A minibinder against V-type ATP synthase subunit D

The target is V-type ATP synthase subunit D from Lactobacillales: MEVNHTPTKGNLMQVEKTLRLSKNGHELMDRKRMILMNEIMSLVQKAKKVQEQLKEAYQKAYECLFEAQGEIGLHTIADWAQDVPQSDSLSLKVRSVMGSEVPEVDYQAEAMQPAYSFSQTTTKMDEARIAFEAVKDLEMQLAQVENAAYRLASNIQKTQKRVNALKNITIPQLQDAQRDISSALEEKEREEFTRLKVVKRILTAKDEAQKERMQSEA

The starting binder has 67 residues: SKEEKERILKILRELLEEVRKAAKEGDKDRVFKLFIEILFIYIKYARDSKEALDILKESLKIWKSVQ

Predicted structure:
Amino acid sequence: MEVNHTPTKGNLMQVEKTLRLSKNGHELMDRKRMILMNEIMSLVQKAKKVQEQLKEAYQKAYECLFEAQGEIGLHTIADWAQDVPQSDSLSLKVRSVMGSEVPEVDYQAEAMQPAYSFSQTTTKMDEARIAFEAVKDLEMQLAQVENAAYRLASNIQKTQKRVNALKNITIPQLQDAQRDISSALEEKEREEFTRLKVVKRILTAKDEAQKERMQSEA
Amino acid sequence: SKEEKERILKILRELLEEVRKAAKEGDKDRVFKLFIEILFIYIKYARDSKEALDILKESLKIWKSVQ
């Protein structure tokens, strides 16, 4: 922001107005920053709550999936003389639970279906599918919280930059301009006052000299 | 894993000490940057850790105190 230092009363009034507005803006933005700081902990608590729910939902979903795999294995021993697929999917899912990462679990339930042709949908498989849909919903909630936290942090950073710029650059520049303009205007007034005193002294001396000439003739 | 969680907590503890040091020096911008790092680490990697949450809360308290 470039500040006009021209020593006029109009410019002084404009600088003083802008200074007041800048100070008010600084105070408002500082209060906004504090409000945003408090909102961070609300999001953190929500992230913690969703994570706790997600841990429980994952645990239930894997229990349902394990029971469904056991039903499929029991049936295939009797019905299929072909290669029974080996699956490490249960152990792999258990290893990923603590990271709060979302493996493609919804689609693994569908992928398991091609390995064994279900002539009918079992209650255990439906329960597993429903449980993994609950996991998916919670993962979406967690992603929303994470995105909100990033946006909030960005807003705080922008607000802090504006507060710092007002405090350290804009307001000091306006205060310097106010001081410079005010001092220059006072100096102009003193010079004008001094000039008027000189003119008055000259005029007074001329009048006294004229009076003396008139008195000496009398 | 427990090893990864302990590595994350070690990083968070070191960051909190840096927050305290920056706060003593009056470096408000560094306190903010460190707090944001702690926040993102918590959100991404440590949501299930009580100690990590306590570290985050302490860093926020310190950040508020230097404003």
């Amino acid at each position: 922001m470039e500040v006009n230092h021209t020593p006029t009363k109009g410019n002084l009034m404009q600088v003083e107005k802008t200074l007041r507005l800048s100070k008010n803006g600084h105070e408002l933005m500082d209060r906004k920053r504090m409000i945003l700081m408090n909102e961070i902990m609300s999001l953190v608590q929500k992230a913690k709550k969703v994570q706790e729910q997600l841990k429980e939902a994952y645990q239930k979903a894997y229990e349902c999936l394990f029971e469904a795999q056991g039903e499929i294995g029991l049936h295939t021993i009797a019905d299929w003389a072909q290669d029974v697929p080996q699956s490490d999917s249960l152990s792999l899912k258990v290893r990923s639970v603590m990271g709060s990462e979302v493996p493609e679990v919804d689609y693994q339930a569908e992928a398991m279906q091609p390995a064994y042709s279900f002539s009918q949908t079992t209650t255990k498989m439906d329960e597993a599918r429903i449980a993994f849909e609950a996991v998916k919903d919670l993962e979406m909630q967690l992603a929303q919280v994470e995105n909100a936290a990033y946006r909030l942090a960005s807003n705080i950073q922008k607000t802090q930059k504006r507060v710092n710029a007002l405090k350290n650059i804009t307001i000091p520049q306006l205060q310097d301009a106010q001081r410079d303009i005010s001092s220059a205007l006072e100096e102009k007034e003193r010079e004008e006052f001094t000039r008027l005193k000189v003119v008055k002294r000259i005029l007074t001396a001329k009048d006294e000299a004229q009076k003396e000439r008139m008195q000496s003739e009398a | 894993s427990k090893e990864e969680k302990e590595r994350i907590l070690k990083i968070l503890r070191e960051l909190l000490e840096e927050v305290r040091k920056a706060a003593k020096e009056g470096d408000k911008d560094r306190v903010f940057k460190l707090f944001i790092e702690i926040l993102f680490i918590y959100i991404k990697y440590a949501r299930d850790s009580k100690e990590a949450l306590d570290i985050l809360k302490e860093s926020l308290k310190i950040w508020k105190s230097v404003q």

The site is helical. On the target, Met37, Ile40, Met41 and Val44 form a hydrophobic strip beside Tyr150, Ala153 and Ile156, bordered by polar residues such as Arg33, Asn38, Gln51, Glu146 and Gln160. The binder covers it with its second and third helices and the loop between them. All structures and binding effects here are computed, and none is measured. Each mutant carries swaps in the binder and is compared with the baseline, the best design so far.

1. As a result of p.Ile43Arg/p.Lys44Asn, much predicted affinity is lost. In the baseline, binder Ile43 rests on target Glu146, while binder Lys44 lies against target Tyr150 and hydrogen-bonds to it. The mutant has no reliable pose. Asparagine may be too short to replace the lysine, but either helix 2 swap could be responsible.

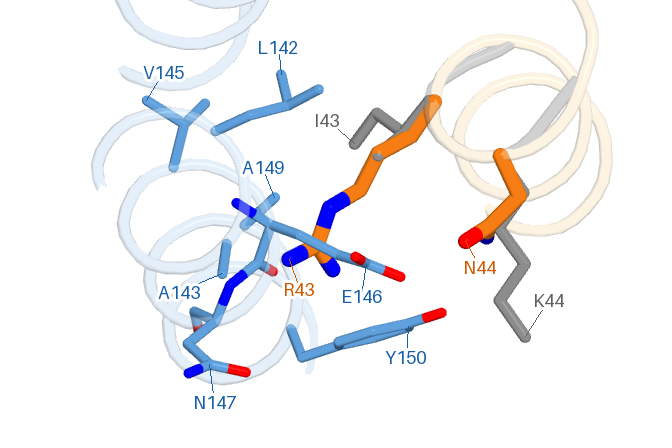
The p.Ile43Arg/p.Lys44Asn mutant is laid onto the baseline pose near target Glu146 and Tyr150, with old side chains gray, new ones orange and target residues blue. Here and below, any dashes link polar atoms that lie close in one sampled model; the text follows the consensus of the predictions, so the two can differ.

2. The prediction for p.Lys33Glu/p.Lys64Met is reduced affinity. Binder Lys33 has no consistent partner, whereas binder Lys64, on helix 3, touches target Met37 and hydrogen-bonds to target Asn38. Methionine cannot donate that bond, which may matter, although the mutant cannot be placed with confidence and the charge reversal could also contribute.

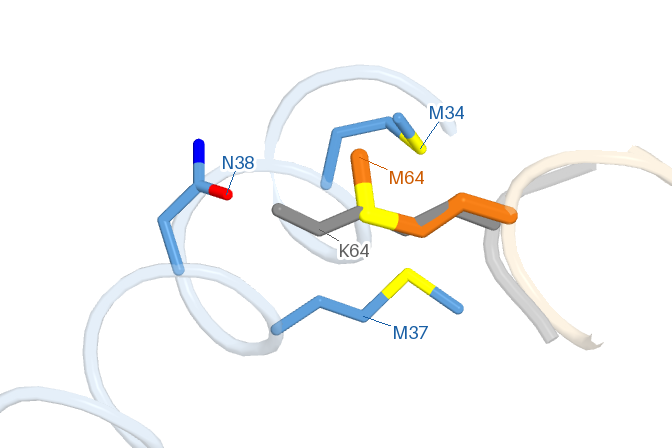
The p.Lys64Met swap is overlaid on the baseline pose beside target Met34, Met37 and Asn38.

3. Next is p.Asp48Phe/p.Leu56Gln, modelled as a far looser binder than the baseline. Binder Asp48, in the loop, only grazes target Gln51, while binder Leu56 sits on target Val44. Putting an amide against that valine is a plausible cost, but there is no dependable pose to check, and the two swaps are not separated.

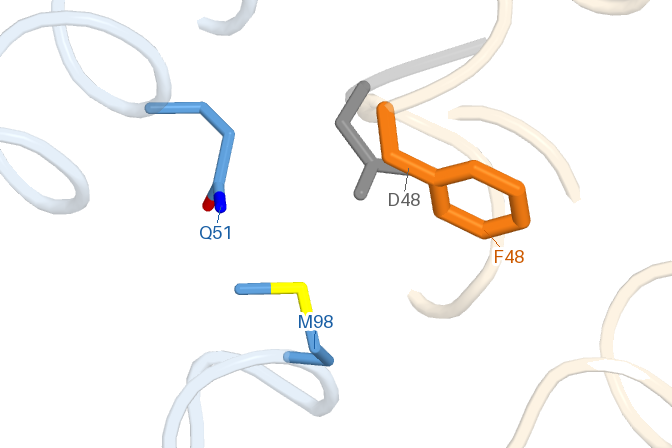
The p.Asp48Phe swap is superimposed on the baseline pose with target Gln51 and Met98.

4. With p.Lys5Asn/p.Trp63Val on the binder, computed binding is down. Binder Lys5, on helix 1, makes no lasting contact, and binder Trp63 lies against target Met37. Valine offers much less surface than an indole, so lost packing seems the likelier explanation, though the mutant's placement is uncertain.

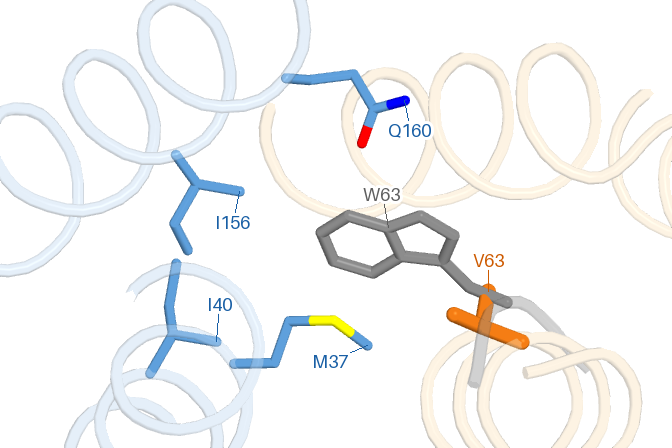
The p.Trp63Val swap is shown with target Met37, Ile40, Ile156 and Gln160.

5. Introduced into the baseline, p.Phe35Ser/p.Tyr42Glu impairs predicted binding. Both original rings project from helix 2 onto the hydrophobic strip, binder Phe35 onto target Ile40 and binder Tyr42 onto target Val44. A small hydroxyl and a carboxylate are presumably poor partners for those aliphatic residues, and no convincing complex emerges.

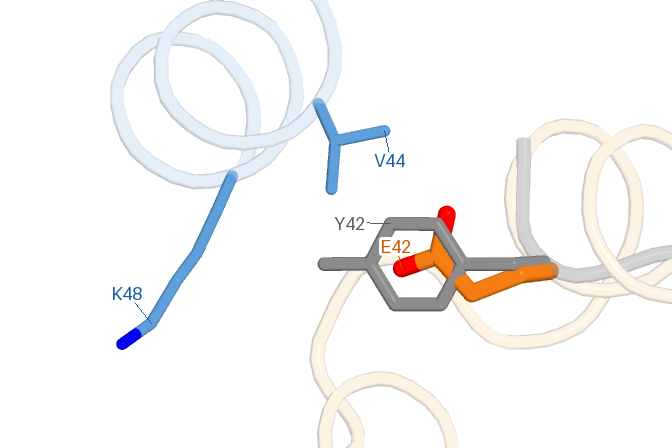
The p.Tyr42Glu swap is laid onto the baseline pose near target Val44 and Lys48.

6. As a result of p.Phe32Gln/p.Lys57Phe, expected affinity falls sharply. Binder Phe32 covers target Ile156, Gln157 and Gln160, and binder Lys57 leans on target Met41. One helix loses a ring while the other gains one, and without a trustworthy pose, lost packing cannot be distinguished from new crowding.

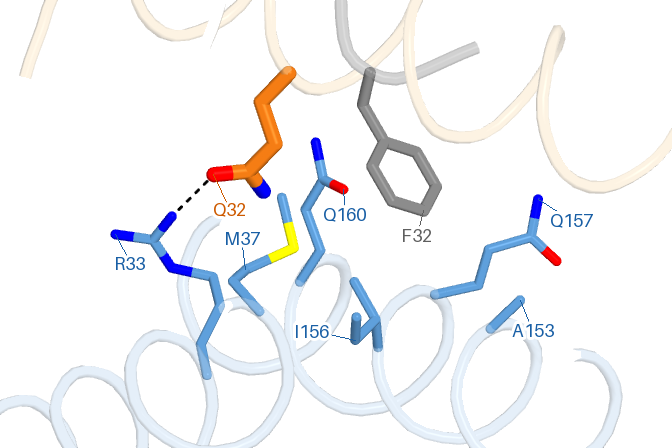
The p.Phe32Gln swap appears among target Arg33, Met37, Ile156, Gln157 and Gln160.

7. The computed verdict on p.Arg47Gly/p.Lys64Met is strongly affinity-reducing. Binder Arg47 reaches from the loop to hydrogen-bond with target Gln51 and touch target Leu142. Glycine removes that side chain and may loosen the loop, and the mutant finds no well-defined position. It fares worse than mutant 2, which shares p.Lys64Met, hinting that position 47 matters.

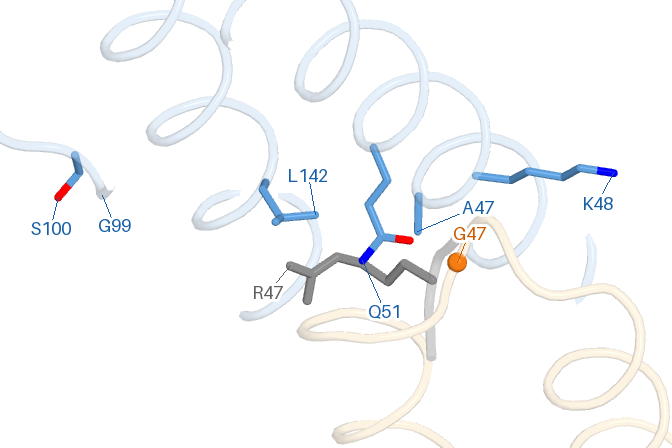
The p.Arg47Gly swap is shown near target Lys48, Gln51 and Leu142.

8. Next is p.Asp29Tyr/p.Leu60Tyr, predicted to bind more tightly than the baseline. Binder Asp29 hydrogen-bonds to target Gln160 and Asn164, and Tyr29 packs against them instead. Binder Leu60 touches only target Met41, whereas Tyr60 also reaches target Met37 and hydrogen-bonds to target Asn38. Binder Phe35 picks up both methionines, while binder Lys64 leaves target Met37. A ring with a polar tip seems suited to the patch facing position 60, though this pair alone cannot assign credit. Both swaps enter the baseline.

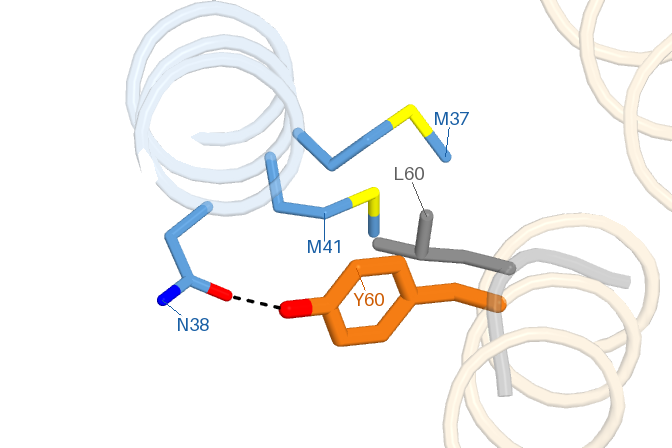
The p.Leu60Tyr swap faces target Met37, Asn38 and Met41.

9. With p.Tyr60Asn on the binder, modelled binding is far down. The contacts of binder Tyr60 with target Met37, Asn38 and Met41 give way to an uncertain pose. Asparagine can form hydrogen bonds, but it is probably too short to cross the methionines and reach a partner.

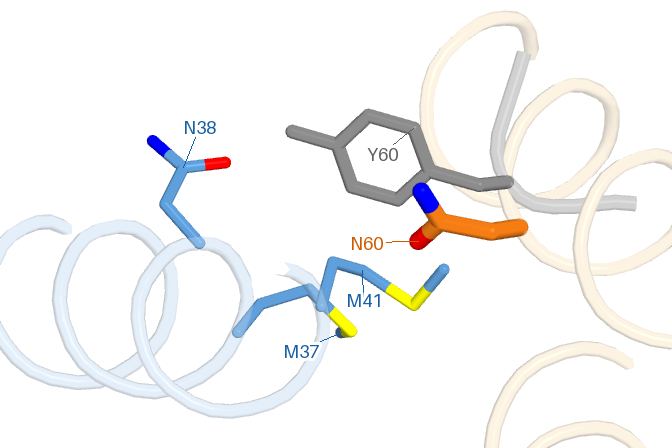
The p.Tyr60Asn swap is drawn with target Met37, Asn38 and Met41.

10. Introduced into the baseline, p.Tyr29Glu boosts predicted binding. Where the tyrosine rests on target Gln160 and Asn164, binder Glu29 forms a salt bridge with target Arg33 and a hydrogen bond to target Gln160. That arginine also gains packing from binder Phe32 and loses its bond to binder Gln67. Charge pairing probably suits this polar rim better than a ring does. Glu29 is carried forward.

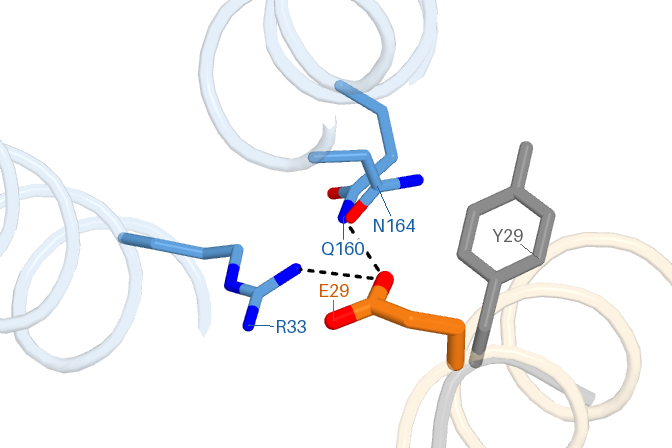
The p.Tyr29Glu swap is shown with target Arg33, Gln160 and Asn164.

11. As a result of p.Arg47Tyr/p.Trp63Thr, a great deal of computed affinity is lost. In this baseline, binder Arg47 makes a salt bridge with target Glu146 and a backbone hydrogen bond to target Gln51, but Tyr47 merely lies against the glutamine. Binder Trp63 spans target Met34 and Met37, and Thr63 retains only the latter. Either loss could explain the drop, which comes despite a new salt bridge between binder Glu29 and target Lys167.

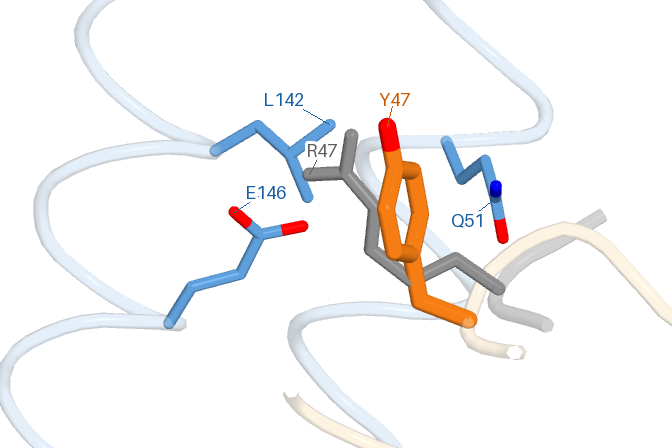
The p.Arg47Tyr swap appears beside target Gln51, Leu142 and Glu146.

12. The prediction for p.Phe32Glu/p.Ile43Met is roughly affinity-neutral. Binder Glu32 keeps the phenylalanine's contacts with target Arg33, Ile156 and Gln160, giving up target Met37 but adding a salt bridge to the arginine. Binder Met43 touches target Ala47 and Glu146, where the isoleucine meets target Ala149. Gains and losses may cancel, and neither swap is kept.

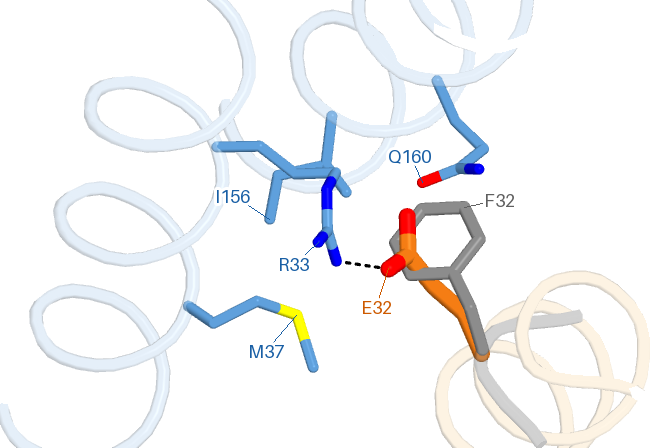
The p.Phe32Glu swap sits among target Arg33, Met37, Ile156 and Gln160.

13. Next is p.Phe32Met/p.Arg47Lys, modelled as a tighter binder than the baseline. Binder Met32 holds on to target Arg33, Met37 and Ile156 but not Gln160. Binder Lys47 preserves the salt bridge to target Glu146, without the backbone bond to target Gln51. Binder Phe35 and Ile36 gain contacts with target Ile40 and Ala153 respectively, so helix 2 may seat better, even though binder Glu29 now lies near the like-charged target Asp30. Both swaps are kept, with their separate contributions unknown.

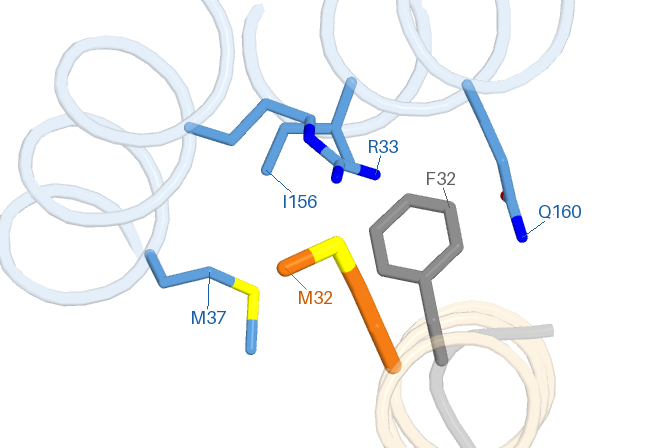
The p.Phe32Met swap sits among target Arg33, Met37, Ile156 and Gln160.

14. With p.Leu39Asp/p.Tyr42Ala on the binder, expected binding is far down. Binder Leu39 presses on target Ile40, while binder Tyr42 now only brushes target Val44 and Gln51. The mutant cannot be positioned reliably. Burying a carboxylate against the hydrophobic strip is the likelier penalty, though removing the ring may add to it.

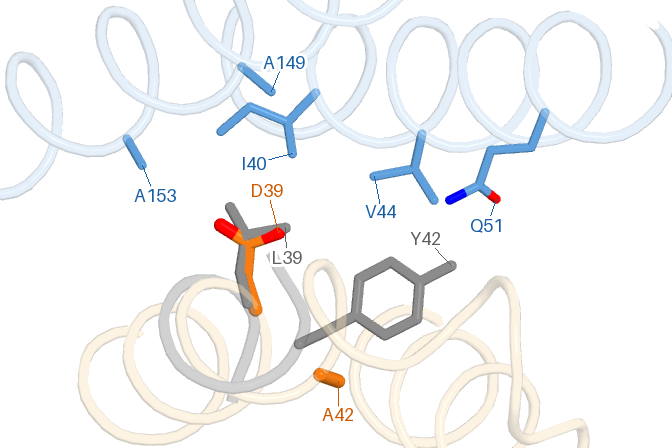
The p.Leu39Asp/p.Tyr42Ala mutant is overlaid on the baseline pose near target Ile40, Val44 and Gln51.

15. Introduced into the baseline, p.Glu29Ile/p.Tyr60Phe impairs computed binding. Binder Ile29 loses the salt bridge to target Arg33 and the backbone bond to target Gln160, and scarcely reaches target Asn164. Binder Phe60 covers target Met37 and Met41 but lacks the hydroxyl that bonds to target Asn38. The pose shifts, plausibly because both helices lose polar anchors.

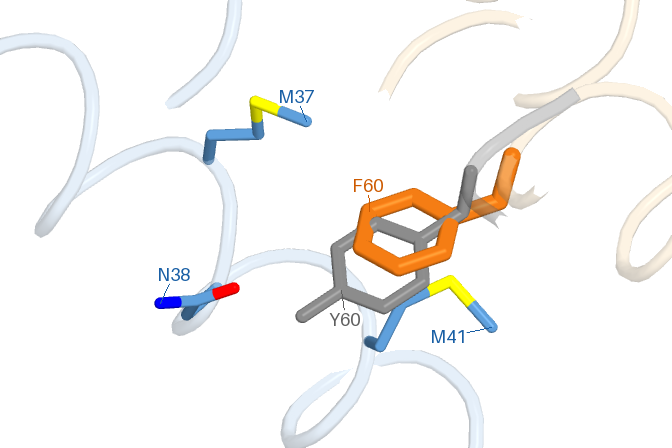
The p.Tyr60Phe swap is shown against target Met37, Asn38 and Met41.

16. As a result of p.Tyr60Leu, predicted affinity drops steeply. Restoring the starting leucine keeps the contact with target Met41 but loses both packing and hydrogen bonding to target Asn38. The binder moves, and its Glu29 parts from target Arg33. This single swap shows that Tyr60 matters in the model, and suggests that it contributes to the gain in mutant 8.

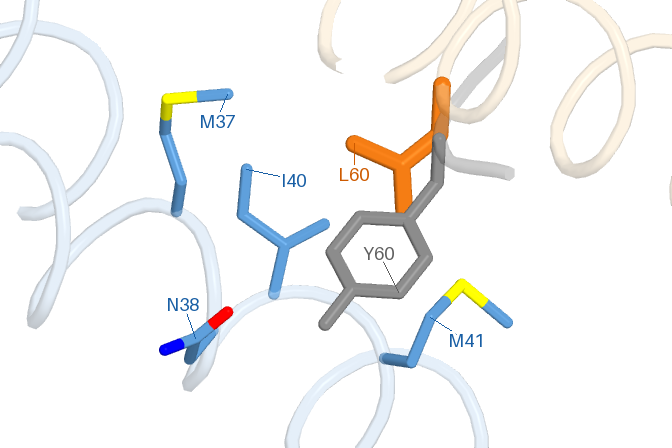
The p.Tyr60Leu swap is drawn with target Met37, Asn38, Ile40 and Met41.

17. The computed verdict on p.Leu39Val/p.Leu53Val is affinity-reducing. Binder Val39 still meets target Ile40 and adds target Val44, but binder Val53 hardly reaches target Lys48, on which the leucine rests. The pose shifts, costing binder Glu29 its salt bridge and binder Lys47 its packing on target Glu146. Valine is shorter and less favorable in a helix than leucine, and either property could disturb the fit.

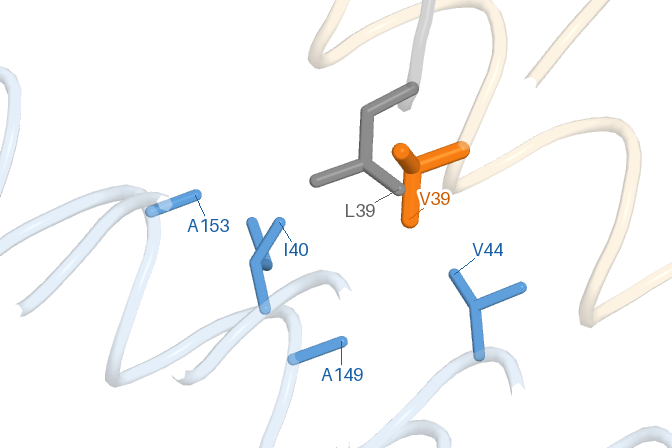
The p.Leu39Val swap appears with target Ile40, Val44, Ala149 and Ala153.

18. Next is p.Tyr60Glu, predicted to bind about as tightly as the baseline. Binder Glu60 lies along target Met37 and Met41 without the tyrosine's bond to target Asn38, and binder Glu29 loses its bridge to target Arg33. Binder Tyr42 and Ile43 gain packing on target Val44 and Glu146 respectively. The contacts do not readily explain why glutamate is tolerated when leucine is not. The baseline keeps Tyr60.

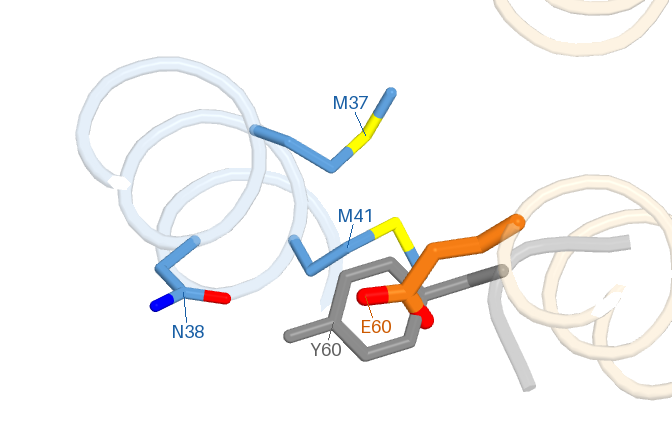
The p.Tyr60Glu swap faces target Met37, Asn38 and Met41.

The best design overall is mutant 13, which carries p.Asp29Glu/p.Phe32Met/p.Arg47Lys/p.Leu60Tyr relative to the start. It is predicted to bind far better than the starting design, with a confidently modelled interface.

Its sequence is: SKEEKERILKILRELLEEVRKAAKEGDKERVMKLFIEILFIYIKYAKDSKEALDILKESYKIWKSVQ

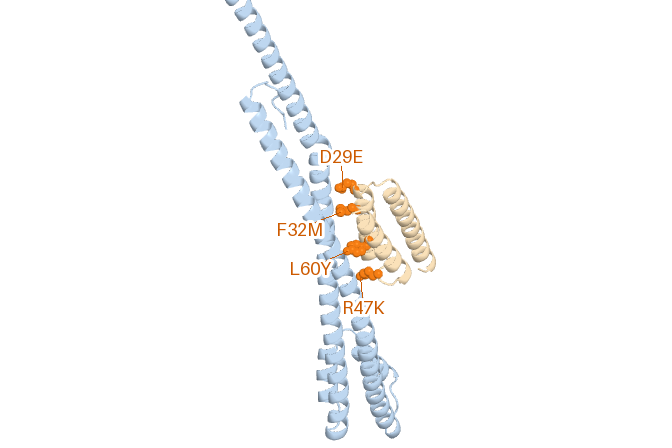
The whole final complex shows the target in pale blue and the binder in pale orange, with side chains that differ from the start as orange spheres.

The predictions favor a broad hydrophobic face with a charged residue at each end. On helix 2, binder Met32, Phe35, Ile36, Leu39 and Phe40 cover target Met37, Ile40, Met41, Tyr150, Ala153 and Ile156. On helix 3, binder Leu53, Leu56 and Trp63 extend the cover to target Lys48, Val44 and Met34. At the ends, the preferred binder residues are glutamate at 29, facing target Arg33, and a positive side chain at 47, facing target Glu146.

Binder position 60 appears to want both reach and a polar tip: tyrosine is favored and glutamate does about as well, while leucine and asparagine fare far worse. Binder position 32 need not be aromatic. The predictions argue against shrinking the hydrophobic residues at binder positions 35, 39, 53, 56 and 63 or making them polar, and against removing the charge at 47, although that evidence comes from paired swaps and is less certain for any one position.